The target is a proteinase inhibitor I42 chagasin domain-containing protein from unclassified Theionarchaea, possibly just one domain of it: MSKINVKTKKEFTISLDASPTTGYTWEARFDETMLQLKEKMFEPHSSAIGGGGIETFTFIPAREGETDIIMHYKRPWEEKVVEEKKFQIFITE

The starting design is a minibinder of 85 residues: GREEEIEDAEEMVRRLFDRVREEADEDELDEFREAGRELREALRAVRRAGGEDAEAVRRFGRAVYEFPQRYERFRERRRRRLRAR

The site on the target includes a helical turn from Pro20 to Thr22, strand residues such as Thr25, Lys40 to Pro44 and Glu55, a glycine-rich loop around Gly51, and another loop bearing Pro76 and Trp77. The binder faces it with helices 1 and 3. Every structure and binding effect here is computed, and none is measured. Each step makes one or more swaps in the incumbent, the best design so far.

What is the verdict on p.Ala54Glu/p.Val57Tyr: tighter, looser or the same predicted binding? Tighter. On helix 3, Glu54 rests against target Ser46, which alanine only grazed. Val57 leaned on target Ile49, whereas Tyr57 brushes Ser47, Gly50 and Gly51. Binder Arg2 and Glu5 also leave Ile49, while binder Val64 gains target Pro20. The longer side chains may fit the loop better, though neither can take sole credit. Both swaps enter the incumbent.

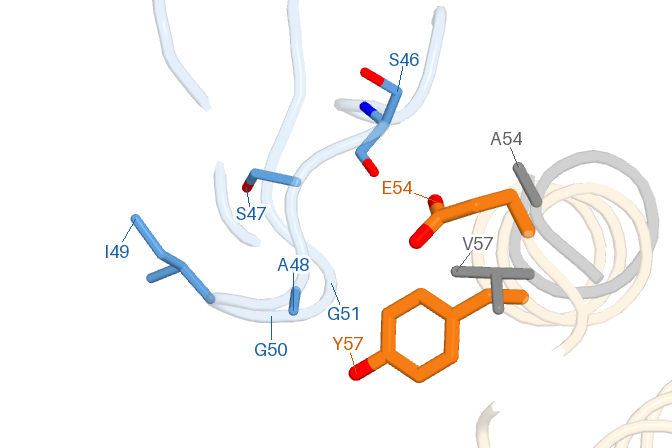
Close-up of p.Ala54Glu/p.Val57Tyr beside target Ser46 to Gly51, with old side chains gray, new ones orange and target residues blue. The close-ups each come from a single predicted structure, whose polar contacts are dashed; the description keeps to bonds found in a majority of the models.

Is predicted binding increased, decreased or unchanged by p.Glu5Pro/p.Ala9Asp? Decreased, sharply. In the incumbent's helix 1, Glu5 hydrogen bonds to the backbone of target Gly51, and Ala9 makes a backbone hydrogen bond with target Thr21. The variant cannot be placed reliably on the target, so there are no new contacts to read. Proline may disturb the helix, and aspartate may fit poorly so near the target. The pair is dropped.

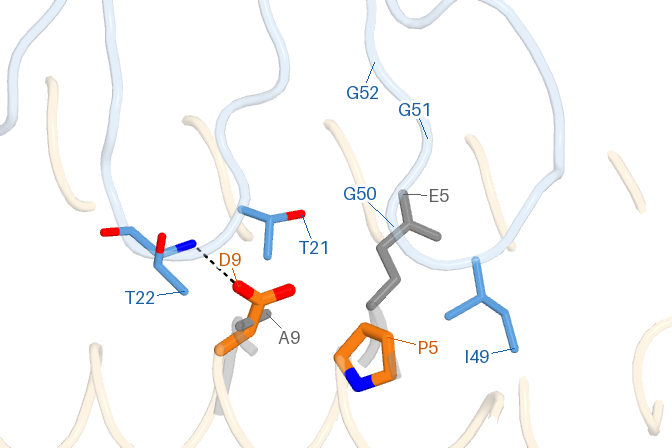
Close-up of p.Glu5Pro/p.Ala9Asp with target Thr21, Thr22 and Ile49 to Gly52.

True or false: p.Arg2Lys/p.Ala9His changes predicted binding very little? False; it deteriorates, and the incumbent stays. Neither arginine nor lysine at binder position 2 holds a steady contact. His9 merely skims target Thr21, without the backbone hydrogen bond that Ala9 makes. The likelier culprit is the histidine ring, which may be too bulky for so close an approach.

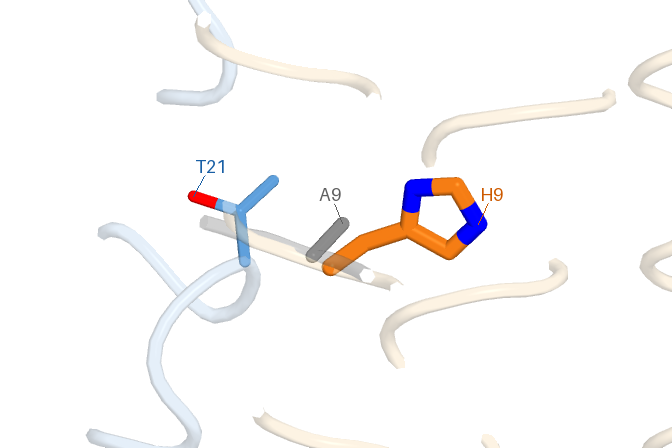
Close-up of p.Ala9His with target Thr21.

Is the p.Glu5Lys/p.Asp8Ser variant predicted to bind less well than the incumbent? Yes, less well. Lys5 lies against target Ile49, giving up glutamate's hydrogen bond to Gly51. Asp8 sat against target Thr21 and Thr22, which the shorter serine hardly reaches. Binder Arg2, Tyr57 and Phe60 pick up loop contacts, but these apparently fail to make up for the looser hold of helix 1. Neither swap is kept.

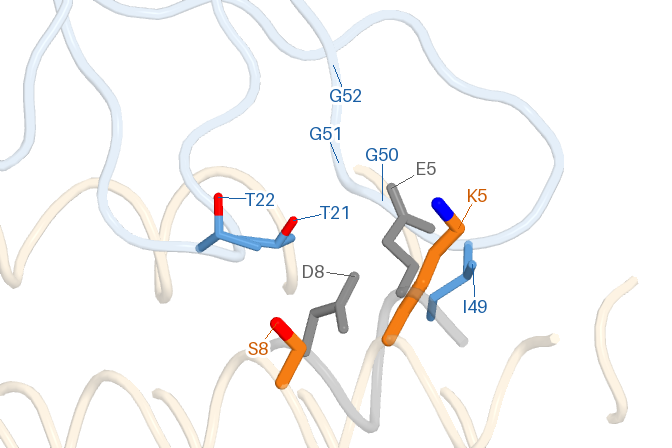
Close-up of p.Glu5Lys/p.Asp8Ser with target Thr21, Thr22 and Ile49 to Gly52.

Does p.Pro68Leu make the modelled binding tighter, looser or the same? Tighter, and with a single swap the credit is clear. Pro68, within helix 3, touched target Thr25 and Pro76; leucine reaches Pro20 and Gly23. It offers a larger nonpolar surface and restores the backbone NH that proline lacks, and either could help.

The neighbours adjust too. Binder Glu5 gains a hydrogen bond to target Thr21, Tyr57 gains one to the Gly51 backbone, and Met12 meets Gly23, while binder Asp8 and Glu72 lose touch with Thr22 and Pro76, respectively. Leu68 is carried forward.

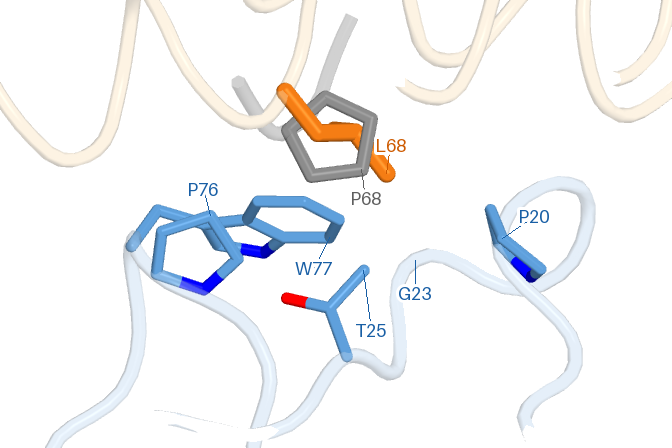
Close-up of p.Pro68Leu with target Pro20, Gly23, Thr25, Pro76 and Trp77.

How should we classify predicted binding after p.Gly61Gln/p.Tyr65Trp: increased, decreased or unchanged? Increased. Gly61, on helix 3, had only a faint contact with target Phe42. Glutamine extends to Pro44 and hydrogen bonds to the backbones of Gly51 and Gly52, a natural fit because glycines leave their peptide groups exposed.

One turn along, Trp65 keeps tyrosine's contacts with target Pro20, Met41 and Phe42 and its hydrogen bond to Glu55, while exchanging Thr25 for Lys40. Like tyrosine, it combines an aromatic face with a hydrogen-bond donor. The shares of the two swaps cannot be separated, and both join the incumbent.

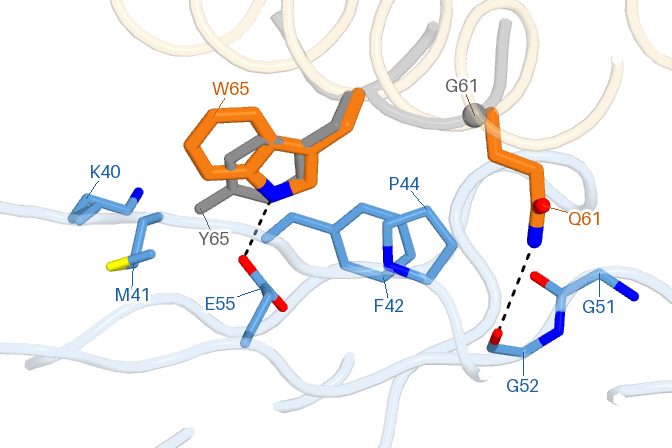
Close-up of p.Gly61Gln/p.Tyr65Trp with target Lys40, Met41, Phe42, Pro44, Gly51, Gly52 and Glu55.

Is it true that p.Ala9Asp/p.Leu16Val leaves predicted binding much as it is? No; it deteriorates greatly, and both are discarded. Asp9 still meets target Thr21 and Val16 still meets Trp77, but binder Glu5 loses Thr21 and Met12 loses Gly23. A charge pressed against the target may displace helix 1, which would fit the earlier result with Asp9. Valine, shorter than leucine and less at home in a helix, could also contribute.

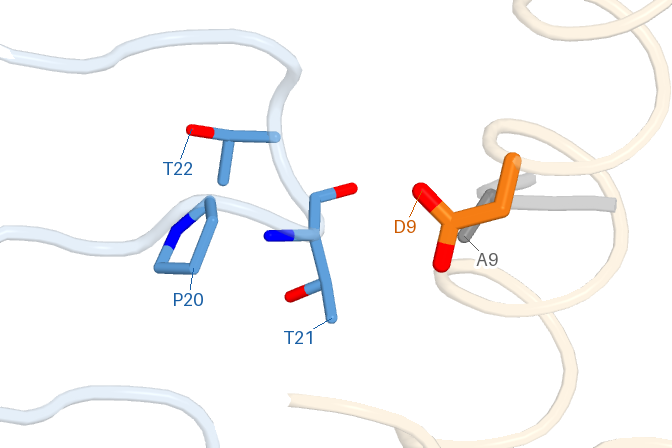
Close-up of p.Ala9Asp with target Pro20, Thr21 and Thr22.

Should we expect p.Arg73Ala to bind less well than the incumbent? No, about as well. This helix 3 position has no lasting contact with the target as either arginine or alanine, so trimming it presumably removes nothing the interface uses. With no gain, the incumbent stands.

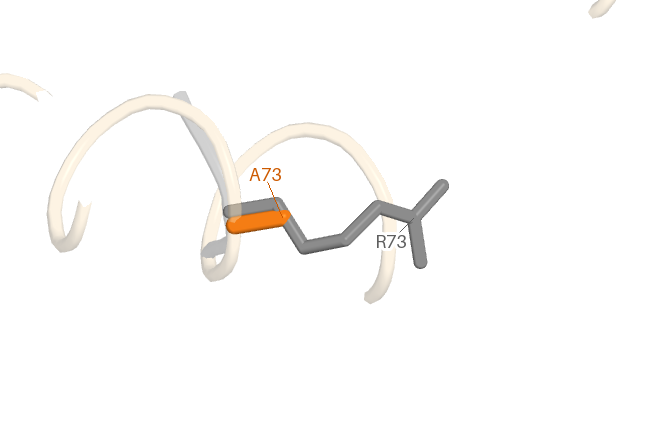
Close-up of p.Arg73Ala, with no target residue near enough to be drawn.

Tighter, looser or the same: what is predicted for p.Arg62Ser/p.Tyr71Phe? About the same. Ser62 gives up arginine's salt bridge to target Glu43 and only brushes Phe42 and Pro44. Phe71 lies against target Pro76 and Trp77 just as tyrosine did. Unless the effects cancel, the salt bridge and the hydroxyl both seem dispensable. The swaps are not adopted.

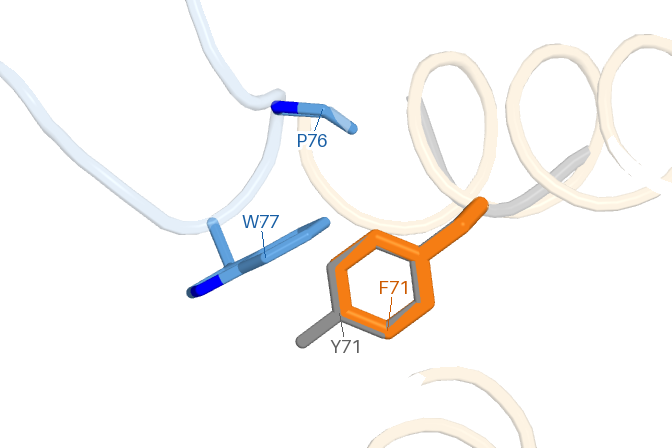
Close-up of p.Tyr71Phe with target Pro76 and Trp77.

Does p.Ile6Leu increase predicted binding, decrease it or leave it unchanged? It is essentially unchanged. Neither isomer engages the target steadily from this spot on helix 1. Nearby, binder Ala9 slips off target Thr21 at no evident cost. Ile6 stays.

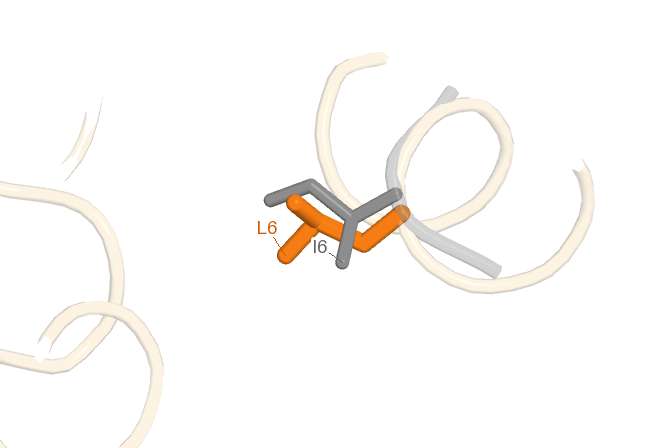
Close-up of p.Ile6Leu, with no target residue within drawing range.

True or false: p.Arg58Lys makes little difference to modelled binding? True. Both side chains reach from helix 3 to target Pro44, and the hydrocarbon stem they share probably supplies the contact. The incumbent keeps its arginine.

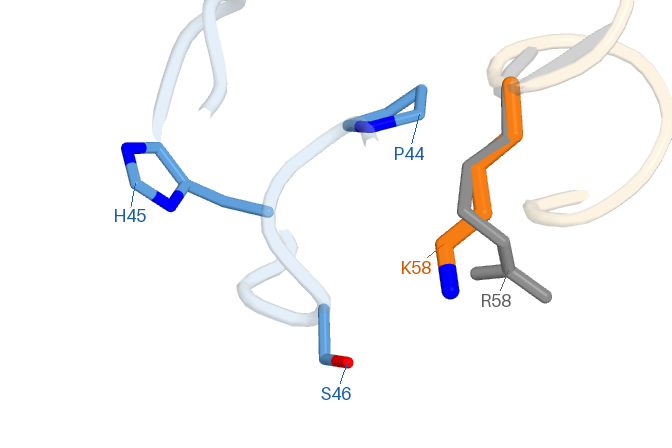
Close-up of p.Arg58Lys with target Pro44, His45 and Ser46.

Is p.Arg75Lys expected to weaken binding? No, the variant does about as well and is set aside. Either residue only grazes target Pro76 from the edge of the interface. Binder Tyr57 loses some contact with target Gly51, and binder Arg79 nears the like charge of target Lys74, without a noticeable penalty.

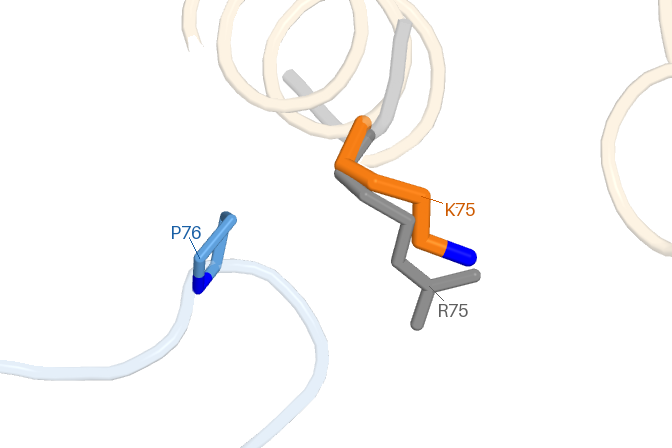
Close-up of p.Arg75Lys with target Pro76.

And the verdict on p.Arg19Leu/p.Leu68Lys: is predicted binding tighter, looser or the same? Far looser. Leu19 keeps arginine's contact with target Trp77. Leu68 covers target Pro20, Gly23 and Thr25 in the incumbent; lysine leaves Pro20, reaches Pro76 and hydrogen bonds to the Gly23 backbone. Binder Ala9 and Met12 lose Thr21 and Gly23, respectively, and Tyr57 loses its hydrogen bond. A charge probably suits leucine's niche poorly even with a new hydrogen bond, although Leu19 may share the blame. The pair is rejected.

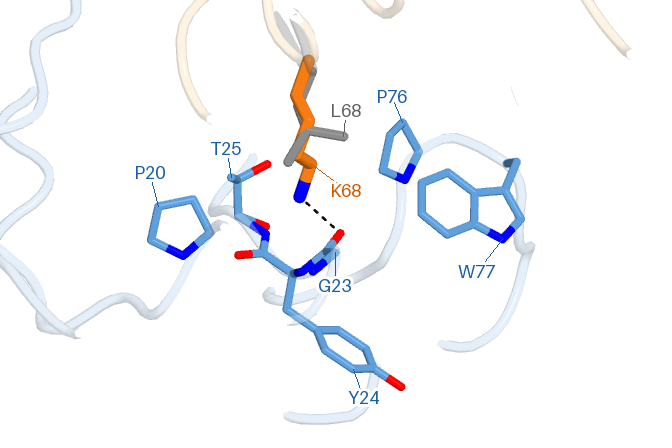
Close-up of p.Leu68Lys with target Pro20, Gly23, Tyr24, Thr25, Pro76 and Trp77.

Where does p.Arg58Lys/p.Arg83Ala leave predicted binding: increased, decreased or unchanged? Roughly unchanged, so the incumbent holds. Lys58 again meets target Pro44, and position 83, near the binder's end, has no stable contact either way. Binder Tyr57 loses its hydrogen bond to target Gly51, which suggests that this bond alone is not decisive.

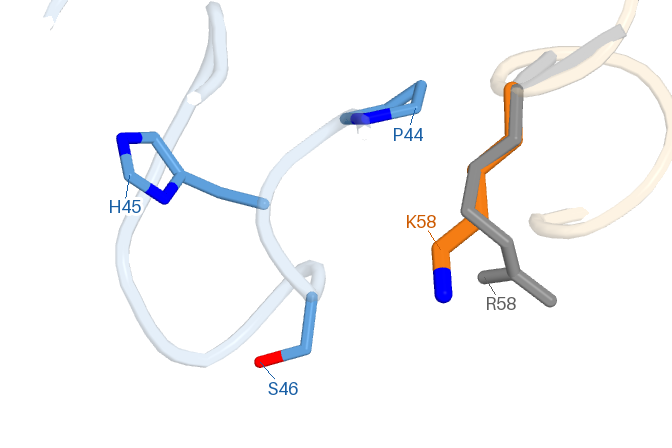
Close-up of p.Arg58Lys with target Pro44 to Ser46.

Would it be true to say that p.Met12Ala hardly alters predicted binding? It would be false; binding deteriorates. Methionine spans target Gly23 and Trp77, while alanine retains only Trp77. Binder Glu5 also lets go of Thr21, and Tyr57 loses its hydrogen bond to Gly51. The long, flexible side chain seems to fill a space that helps seat the binder, and Met12 is retained.

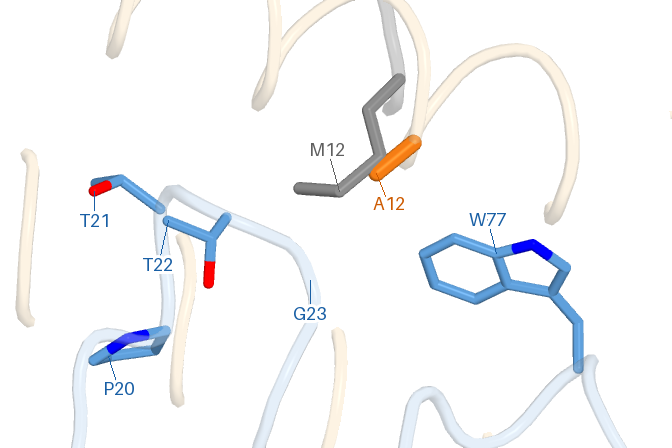
Close-up of p.Met12Ala with target Pro20 to Gly23 and Trp77.

Does p.Arg58Lys/p.Arg75Lys bind less well than the incumbent in the model? No, about equally well. Lys58 preserves the contact with target Pro44, and Lys75 the glancing one with Pro76. These conservative swaps are as neutral together as apart, and are not taken up.

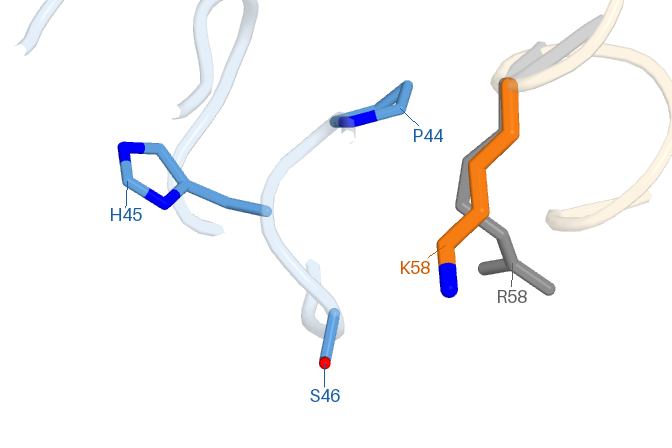
Close-up of p.Arg58Lys beside target Pro44, His45 and Ser46.

With p.Tyr57Glu/p.Arg62Lys, is computed binding tighter, looser or the same? Looser. Lys62 preserves both the salt bridge to target Glu43 and the contact with Pro44. Glu57, however, abandons tyrosine's contact and hydrogen bond with target Gly51 for Ala48 and Ile49. Binder Glu54 and Gln61 gain loop contacts, but Glu5 and Ala9 both leave target Thr21. Since position 62 tolerated serine in another pair, replacing the tyrosine is the more plausible cause. Neither swap survives.

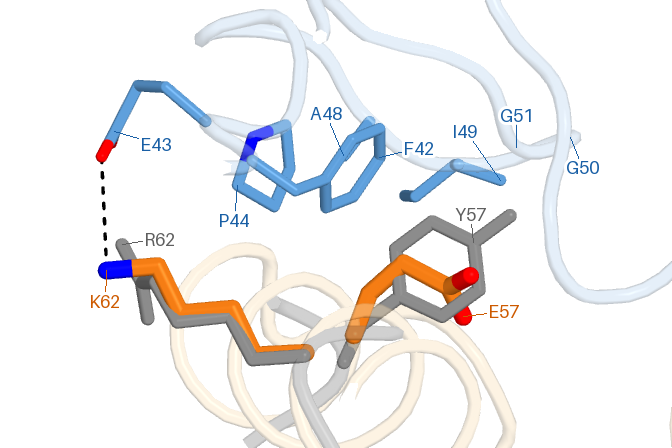
Close-up of p.Tyr57Glu/p.Arg62Lys with target Phe42 to Pro44 and Ala48 to Gly51.

The best design overall carries p.Ala54Glu/p.Val57Tyr/p.Gly61Gln/p.Tyr65Trp/p.Pro68Leu. It is predicted to bind far better than the start, with a confidently modelled interface: GREEEIEDAEEMVRRLFDRVREEADEDELDEFREAGRELREALRAVRRAGGEDEEAYRRFQRAVWEFLQRYERFRERRRRRLRAR

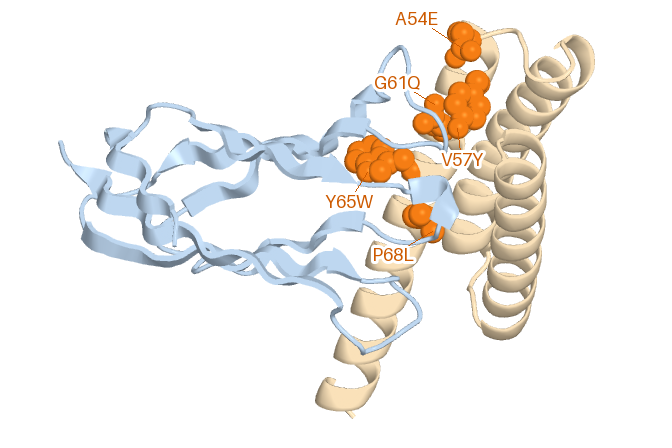
The whole final complex, with the target pale blue, the binder pale orange and side chains that differ from the start as orange spheres.

What does this target want from a binder? On helix 3, the predictions favor nonpolar leucine at 68 over target Pro20, Gly23 and Thr25, and an aromatic donor at 65 that can lie on Met41 and Phe42 while bonding to Glu55. For the glycine-rich loop, they favor Tyr57 and Gln61, which reach its exposed backbone, with Glu54 alongside, though each arrived as part of a pair.

On helix 1, they favor Glu5 and a small Ala9 beside target Thr21, and a long nonpolar residue at 12 between Gly23 and Trp77. Binder Leu16, Arg19 and an aromatic ring at 71 complete the cover of Trp77. Binder positions 6, 58, 62, 73, 75 and 83 appear tolerant of the swaps tried. The predictions argue against shortening Met12 and, on the evidence of paired swaps, against bulk or charge at 9, proline or lysine at 5, glutamate at 57 and lysine at 68.